Interviewer: What surface of the target does this nanobody cover?

Designer: Mainly a patch of helices, a loop and neighboring strands on a bacterial virulence factor domain-containing protein. All structures and outcomes here are computed predictions, untested by experiment.

Interviewer: The target sequence is: MQEFLARISQRRAASRSGRLRGSGILTRYQILYWKTVPAQVKVFPESGRPLTRLMPDRFQAEIDRMAMEQGLAGTDDYLNQWQWTAKLERSGNPAQVLEALIQELEAEWNSRSSE

The starting nanobody, numbered sequentially rather than by an antibody scheme, is: QVQLVESGGGLVQPGGSLRLSCVDSRSDISINVLNWYRQAPGKERELVAALLLAGSANYADSVKGRFTISRDNAKNTVYLQMRDLKPEDTAVYYCNLVNVFTLRRSPWGQGTQVTVSS

The predicted pose of the binder on its target:
């Protein structure tokens, strides 16, 4: 679990480096995972409340399936699997970042679980 | 203060049925993992049923096939349908919610007493 989140942070830090040439606006964000399944994205505008979006419903369906299969449903161990990444940054305004992150996470998931 | 209100308990004969309800006036249950627990005298609180966000349900072995957890999002209400009740089901029943955005459990309510007695 911790190694997974560390790899995600490293990969996203490298990707941010290639995107700093944009508008100059940086948006901070976090991703909530259950084990290795992305569940939601939170972005932090310079002012106002954070914006949060759930991943498409099929991600929660996969979390449910895994939790049932692994005997975690209704246990404290299930709850302990929810983890936020560290705060990360990328170019774009909050709405752009939010939409881009969801699309990228969906594409990454499809390449991981597609066989 | 306390936002969860459990109801629907009572005295029932073995083999009987009850439907427990839990209402949370403050929260949106659709973004919560929903749980029912029970606590018998002299015992620790134990999980009875859990309903995950996409609708998968898990049950304690002792109640599987007899109890059904469900939700009505329009009424913001969680249910526990109990059938074929047994004396060992006698306990105070509590609902409990876990918000997946904040990762916080709801405070415990007062519960509802279920007594199964011949």
């Amino acid at each position: 679990m911790q190694e997974f989140l560390a790899r995600i942070s490293q990969r996203r830090a490298a990707s941010r480096s290639g995107r700093l040439r944009g508008s100059g606006i940086l948006t901070r964000y976090q991703i909530l995972y259950w084990k290795t399944v992305p569940a939601q994205v939170k972005v932090f505008p310079e002012s106002g409340r954070p914006l949060t979006r759930l991943m498409p419903d099929r991600f929660q369906a996969e979390i449910d399936r895994m939790a049932m299969e692994q005997g975690l449903a209704g246990t404290d161990d299930y709850l302990n699997q929810w983890q936020w990444t560290a705060k990360l940054e990328r170019s774009g305004n909050p709405a752009q970042v939010l939409e881009a992150l969801i699309q990228e996470l969906e594409a990454e998931w499809n390449s991981r679980s597609s066989e | 203060q306390v936002q969860l209100v459990e109801s629907g308990g009572g005295l029932v004969q073995p083999g009987g049925s009850l439907r427990l309800s839990c209402v949370d006036s403050r929260s949106d249950i659709s973004i919560n993992v929903l749980n029912w627990y029970r606590q018998a005298p002299g015992k620790e609180r134990e999980l009875v049923a859990a309903l995950l966000l996409a609708g998968s349900a898990n049950y304690a072995d002792s109640v599987k096939g007899r109890f059904t957890i469900s939700r009505d999002n329009a009424k913001n209400t969680v249910y526990l349908q109990m059938r074929d009740l047994k004396p060992e089901d006698t306990a105070v029943y509590y609902c409990n919610l876990v918000n997946v955005f904040t990762l916080r459990r709801s405070p415990w309510g007062q519960g509802t007493q279920v007594t199964v007695s011949s």

What happens with Val33Ala in CDR1 and Leu103Ile in CDR3?

Designer: That variant comes out ahead in the prediction and becomes the running best. Ala33 gives up valine's contact with target Tyr78, while Ile103 keeps target Trp82 and adds Leu32. The branched side chain may suit that hydrophobic patch, but either replacement could be responsible.

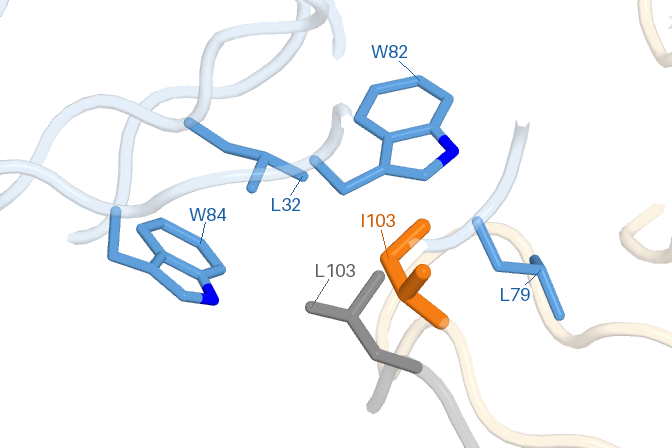
Leu103Ile beside target Leu32, Leu79, Trp82 and Trp84, with the old side chain gray, the new one orange and target residues blue. Throughout, dashed lines are the polar contacts of just the one model drawn; the text counts only contacts that most of the models share.

Interviewer: What about Asn58Val in CDR2 with Arg105Lys in CDR3?

Designer: Computed binding goes down. Lysine preserves the salt bridge to target Asp76, but valine cannot make asparagine's hydrogen bond to the target's Ala73 backbone. Binder Tyr37 also loses its bond to target Gly74. Weaker anchoring on that loop is a plausible cause.

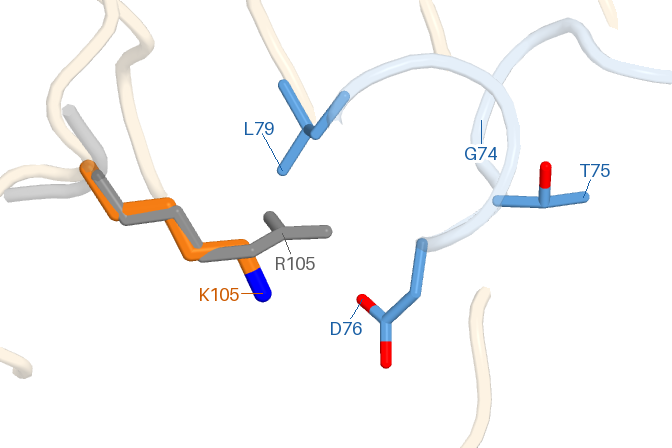
Arg105Lys near target Asp76 and Leu79.

Interviewer: And Ala57Thr in CDR2 with Phe101Tyr?

Designer: The pair is superior by the score, and both are carried forward. Position 57 only grazes target Met68 either way. Tyr101 still lies against target Thr52 and Leu54, and its backbone gains a hydrogen bond to Gln40, which may help, though neither replacement is isolated.

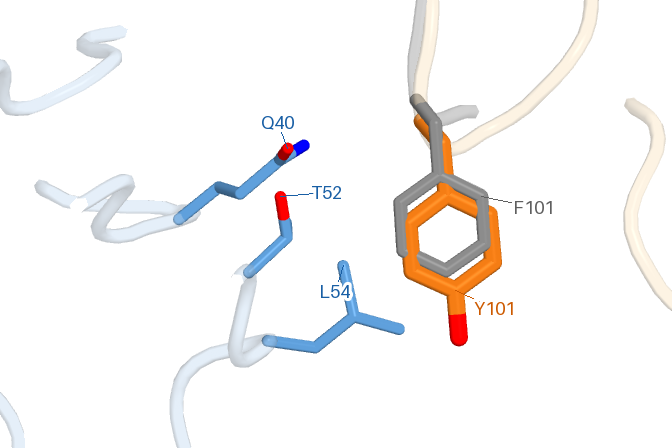
Phe101Tyr with target Gln40, Thr52 and Leu54.

Interviewer: How does Ser56Asp fare in CDR2?

Designer: Predicted binding is reduced. Serine touches target Met68 and Asp64, bonding to the latter through its backbone. Aspartate loses those contacts and puts a negative charge beside Asp64, so repulsion is the likely problem.

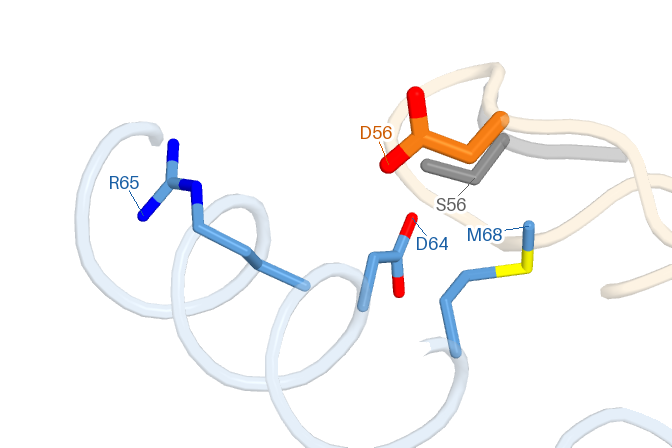
Ser56Asp beside target Asp64, Arg65 and Met68.

Interviewer: Take Leu53Gln in CDR2 together with Tyr101Ser.

Designer: It comes out behind in the prediction. Gln53 touches target Gln60 just as leucine does. Ser101, however, loses the bond to target Gln40 and the contacts with Thr52 and Leu54, suggesting it is too small to cover the strands.

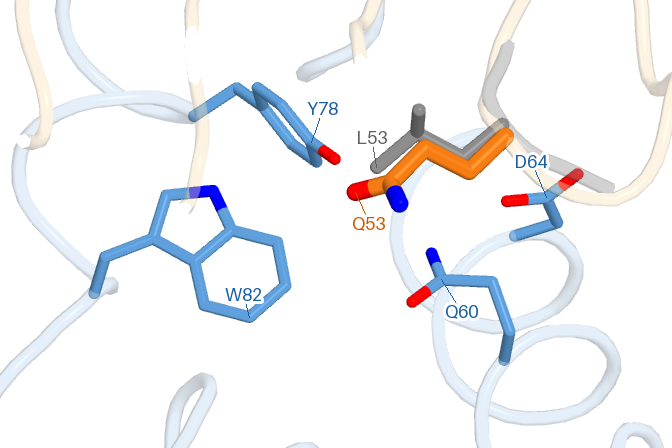
Leu53Gln near target Gln60, Asp64, Tyr78 and Trp82.

Interviewer: What of Leu52Tyr in CDR2 with Arg105Lys?

Designer: Computed binding drops sharply, and the nanobody cannot be placed reliably. Leu52 normally nestles among target Asp64, Met68 and Ala73, where tyrosine may be too bulky. The earlier Lys105 variant keeps its salt bridge, so I suspect the tyrosine more.

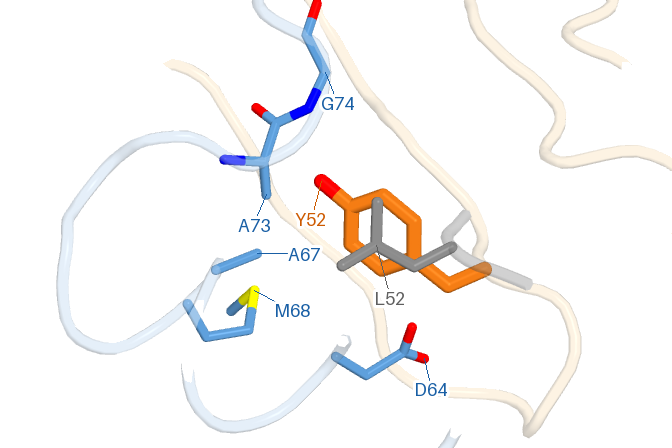
Leu52Tyr laid onto the earlier design's pose, near target Asp64, Met68 and Ala73.

Interviewer: And Ala54Leu in CDR2 with Arg105His?

Designer: That variant is far inferior by the score, with no trustworthy binding geometry. Ala54 sits against the target helix at Gln60, Ala61 and Asp64, perhaps leaving no room for leucine. Histidine, shorter and mostly neutral, is also a poor substitute in the salt bridge to target Asp76. Either could be the cause.

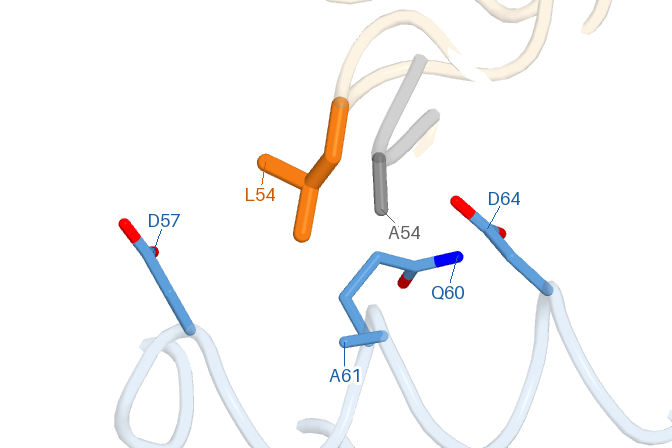
Ala54Leu near target Gln60, Ala61 and Asp64.

Interviewer: What does Val100Pro do in CDR3?

Designer: Predicted binding is greatly improved, making this the running best. Valine touches target Leu54 and bonds through its backbone to Gln40; proline instead rests against Trp82. In CDR2, Ala50 gains contact with target Ala73, Leu52 reaches Tyr78, and Ser56 adds a hydrogen bond to Asp64. Proline's ring may hold CDR3 in a shape that seats the whole nanobody better.

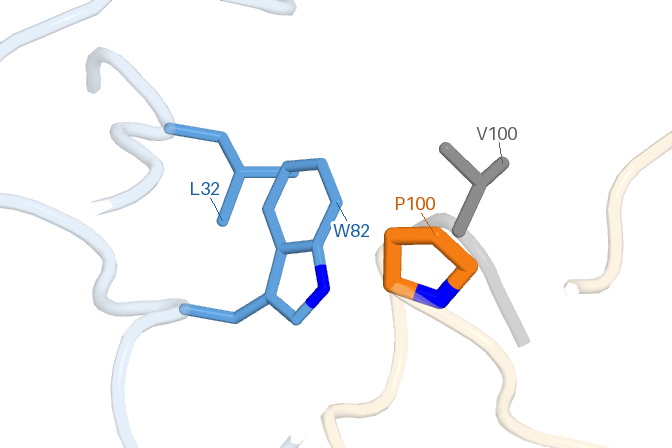
Val100Pro near target Leu32 and Trp82, with the old binder laid onto the new pose.

Interviewer: How about Asn35His in CDR1 with Asn58Phe?

Designer: Computed binding goes down. Position 35 only brushes target Gly74, before and after. Phe58 keeps contact with target Met68 and Ala73 but, like valine, lacks the hydrogen bond to Ala73's backbone, which may explain both results.

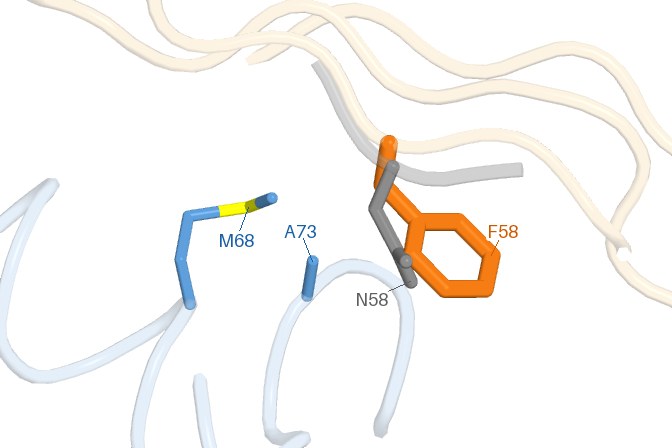
Asn58Phe beside target Met68 and Ala73.

Interviewer: Suppose Ala54Val is combined with Ser56Asp.

Designer: The variant comes out far behind in the prediction. Val54 retains alanine's contacts, but Asp56 trades serine's hydrogen bonds to target Asp64 for a like charge nearby, and binder Gly55 loses its bond there too. Repulsion probably contributes; valine's share is unclear.

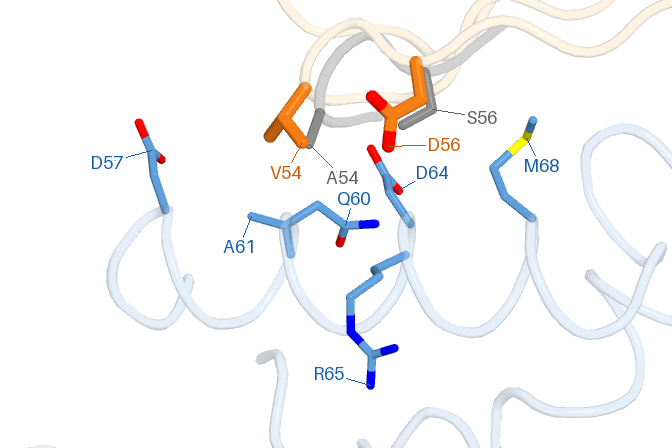
Ala54Val and Ser56Asp near target Gln60, Ala61, Asp64 and Met68.

Interviewer: And Pro100Ala?

Designer: Predicted binding is greatly reduced. Alanine loses target Trp82 and only skims Leu32 and Gln40, while neighboring Tyr101 loses its packing against target Lys42 and Trp84. Since valine also trails proline, the ring's shape and rigidity seem to matter.

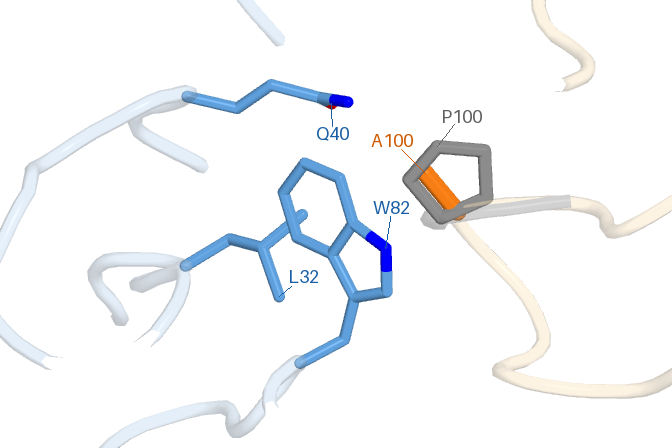
Pro100Ala with target Leu32, Gln40 and Trp82.

Interviewer: What happens with Ala50Trp in CDR2?

Designer: It is inferior by the score. Tryptophan keeps alanine's contact with target Ala73 and adds Gly74, but binder Asn58 loses its hold on Ala73, hydrogen bond included. The large ring apparently crowds out a useful neighbor.

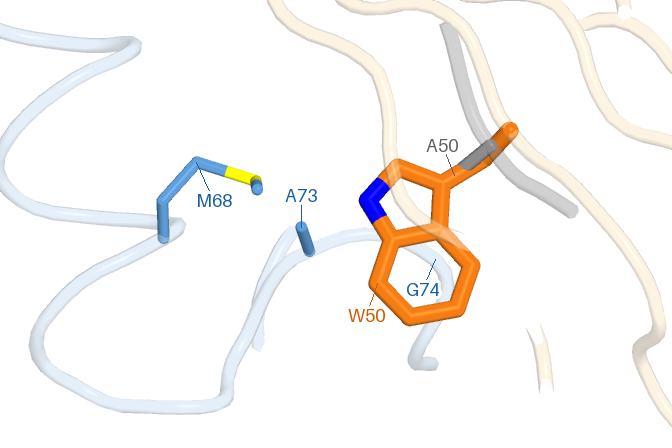
Ala50Trp beside target Met68, Ala73 and Gly74.

Interviewer: What about Ala33Glu with Tyr101Leu?

Designer: Computed binding falls steeply. Glu33 presses against target Tyr78, which alanine hardly reaches, while binder Leu52 and Val98 lose that residue. Leu101 gives up tyrosine's packing against target Lys42 and Trp84 and its backbone bond to Trp84. Both the charge beside an aromatic surface and the missing ring may hurt.

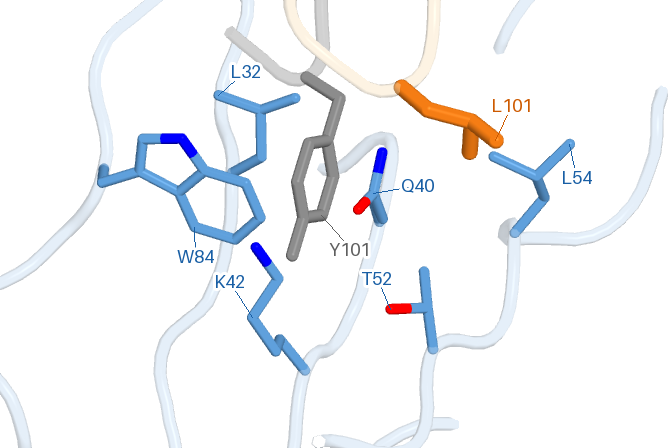
Tyr101Leu near target Gln40, Lys42, Thr52 and Trp84.

Interviewer: And Tyr101His alone?

Designer: Predicted binding is essentially unchanged, so tyrosine stays. Histidine keeps target Lys42 and Trp84, including the backbone bond, and adds contact with Thr52 and a hydrogen bond to Gln40. Another flat, polar ring seems able to do the same job.

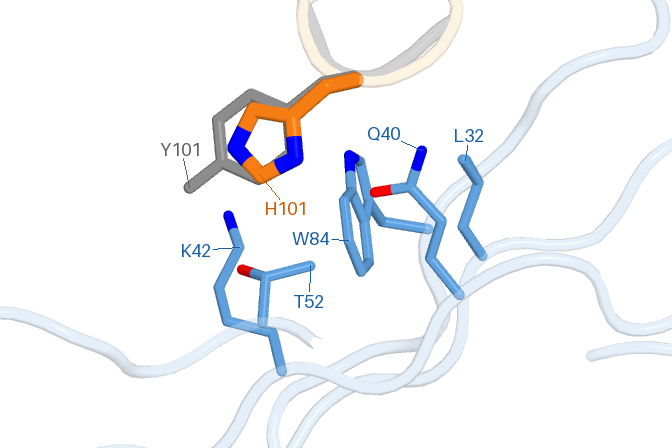
Tyr101His with target Gln40, Lys42, Thr52 and Trp84.

Interviewer: How does Asn35Arg fare?

Designer: It lands far behind in the prediction. Arginine makes fuller contact with target Gly74, but binder Ala50, Leu52 and Gly55 lose their respective contacts with target Ala73, Tyr78 and Asp64. The long side chain may lever CDR2 out of place, a cost that new CDR3 contacts do not offset.

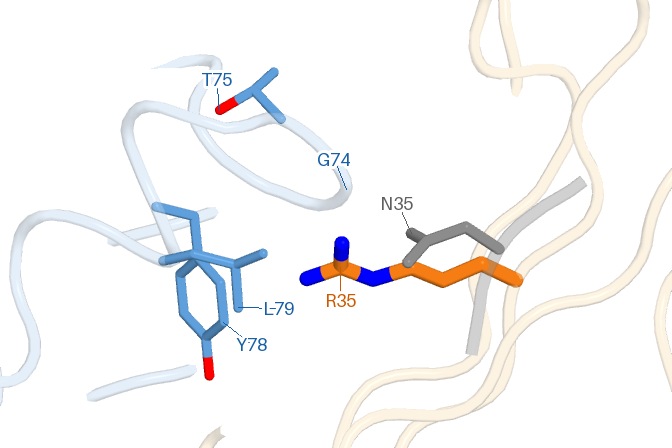
Asn35Arg near target Gly74, Thr75, Tyr78 and Leu79.

Interviewer: What of Ala33Val with Tyr101Phe?

Designer: Computed binding goes down with these starting residues restored. Val33 touches target Tyr78, while binder Leu52 and Val98 lose it, as happens with Glu33. Phe101 keeps the backbone bond to target Trp84 but shifts its packing from Lys42 and Trp84 to Leu32, Gln40 and Leu54. Their separate effects are unknown.

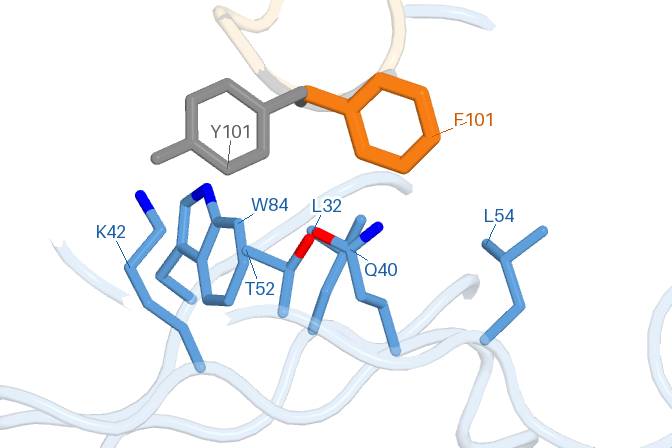
Tyr101Phe among target Leu32, Gln40, Lys42, Leu54 and Trp84.

Interviewer: And Ala50Asp with Leu52His?

Designer: The pair is much inferior by the score, and no dependable pose emerges. Ala50 and Leu52 normally cover target Ala73, with leucine also reaching Asp64, Met68 and Tyr78. Burying charged or polar groups on this largely nonpolar patch is probably costly.

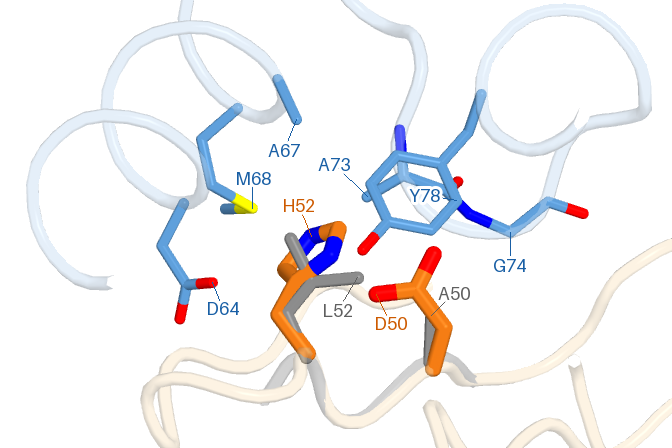
Leu52His and Ala50Asp laid onto the earlier design's pose, near target Met68, Ala73 and Tyr78.

Interviewer: Which design is best overall?

Designer: The one carrying Val33Ala, Ala57Thr, Val100Pro, Phe101Tyr and Leu103Ile. It comes out far ahead of the start in the prediction, with a confidently modelled interface.

Its sequence is: QVQLVESGGGLVQPGGSLRLSCVDSRSDISINALNWYRQAPGKERELVAALLLAGSTNYADSVKGRFTISRDNAKNTVYLQMRDLKPEDTAVYYCNLVNPYTIRRSPWGQGTQVTVSS

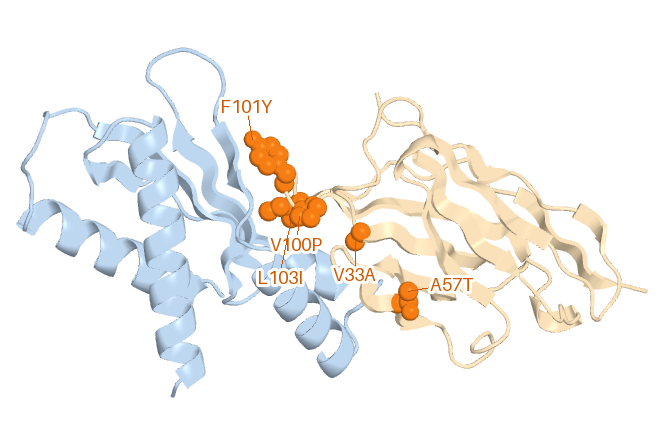
The final complex, target pale blue and binder pale orange, with side chains that differ from the start as orange spheres.

Interviewer: So what does this target want from a binder?

Designer: The predictions favor a snug CDR2, with Ala54, Gly55 and Ser56 hydrogen-bonding to target Asp64, Leu52 against target Met68 and Tyr78, and a small Ala50 beside Asn58, which bonds to the target's Ala73 backbone. In CDR3 they favor Pro100 and Ile103 against target Trp82, tyrosine or histidine at 101 against target Lys42 and Trp84, and Arg105 paired with target Asp76.

They disfavor negative charge at binder position 56, arginine at 35, tryptophan at 50, and valine or alanine in place of Pro100. Less certainly, because the evidence comes from paired replacements, they argue against enlarging 33 or 54, putting a ring at 52, or losing the hydrogen bond at 58.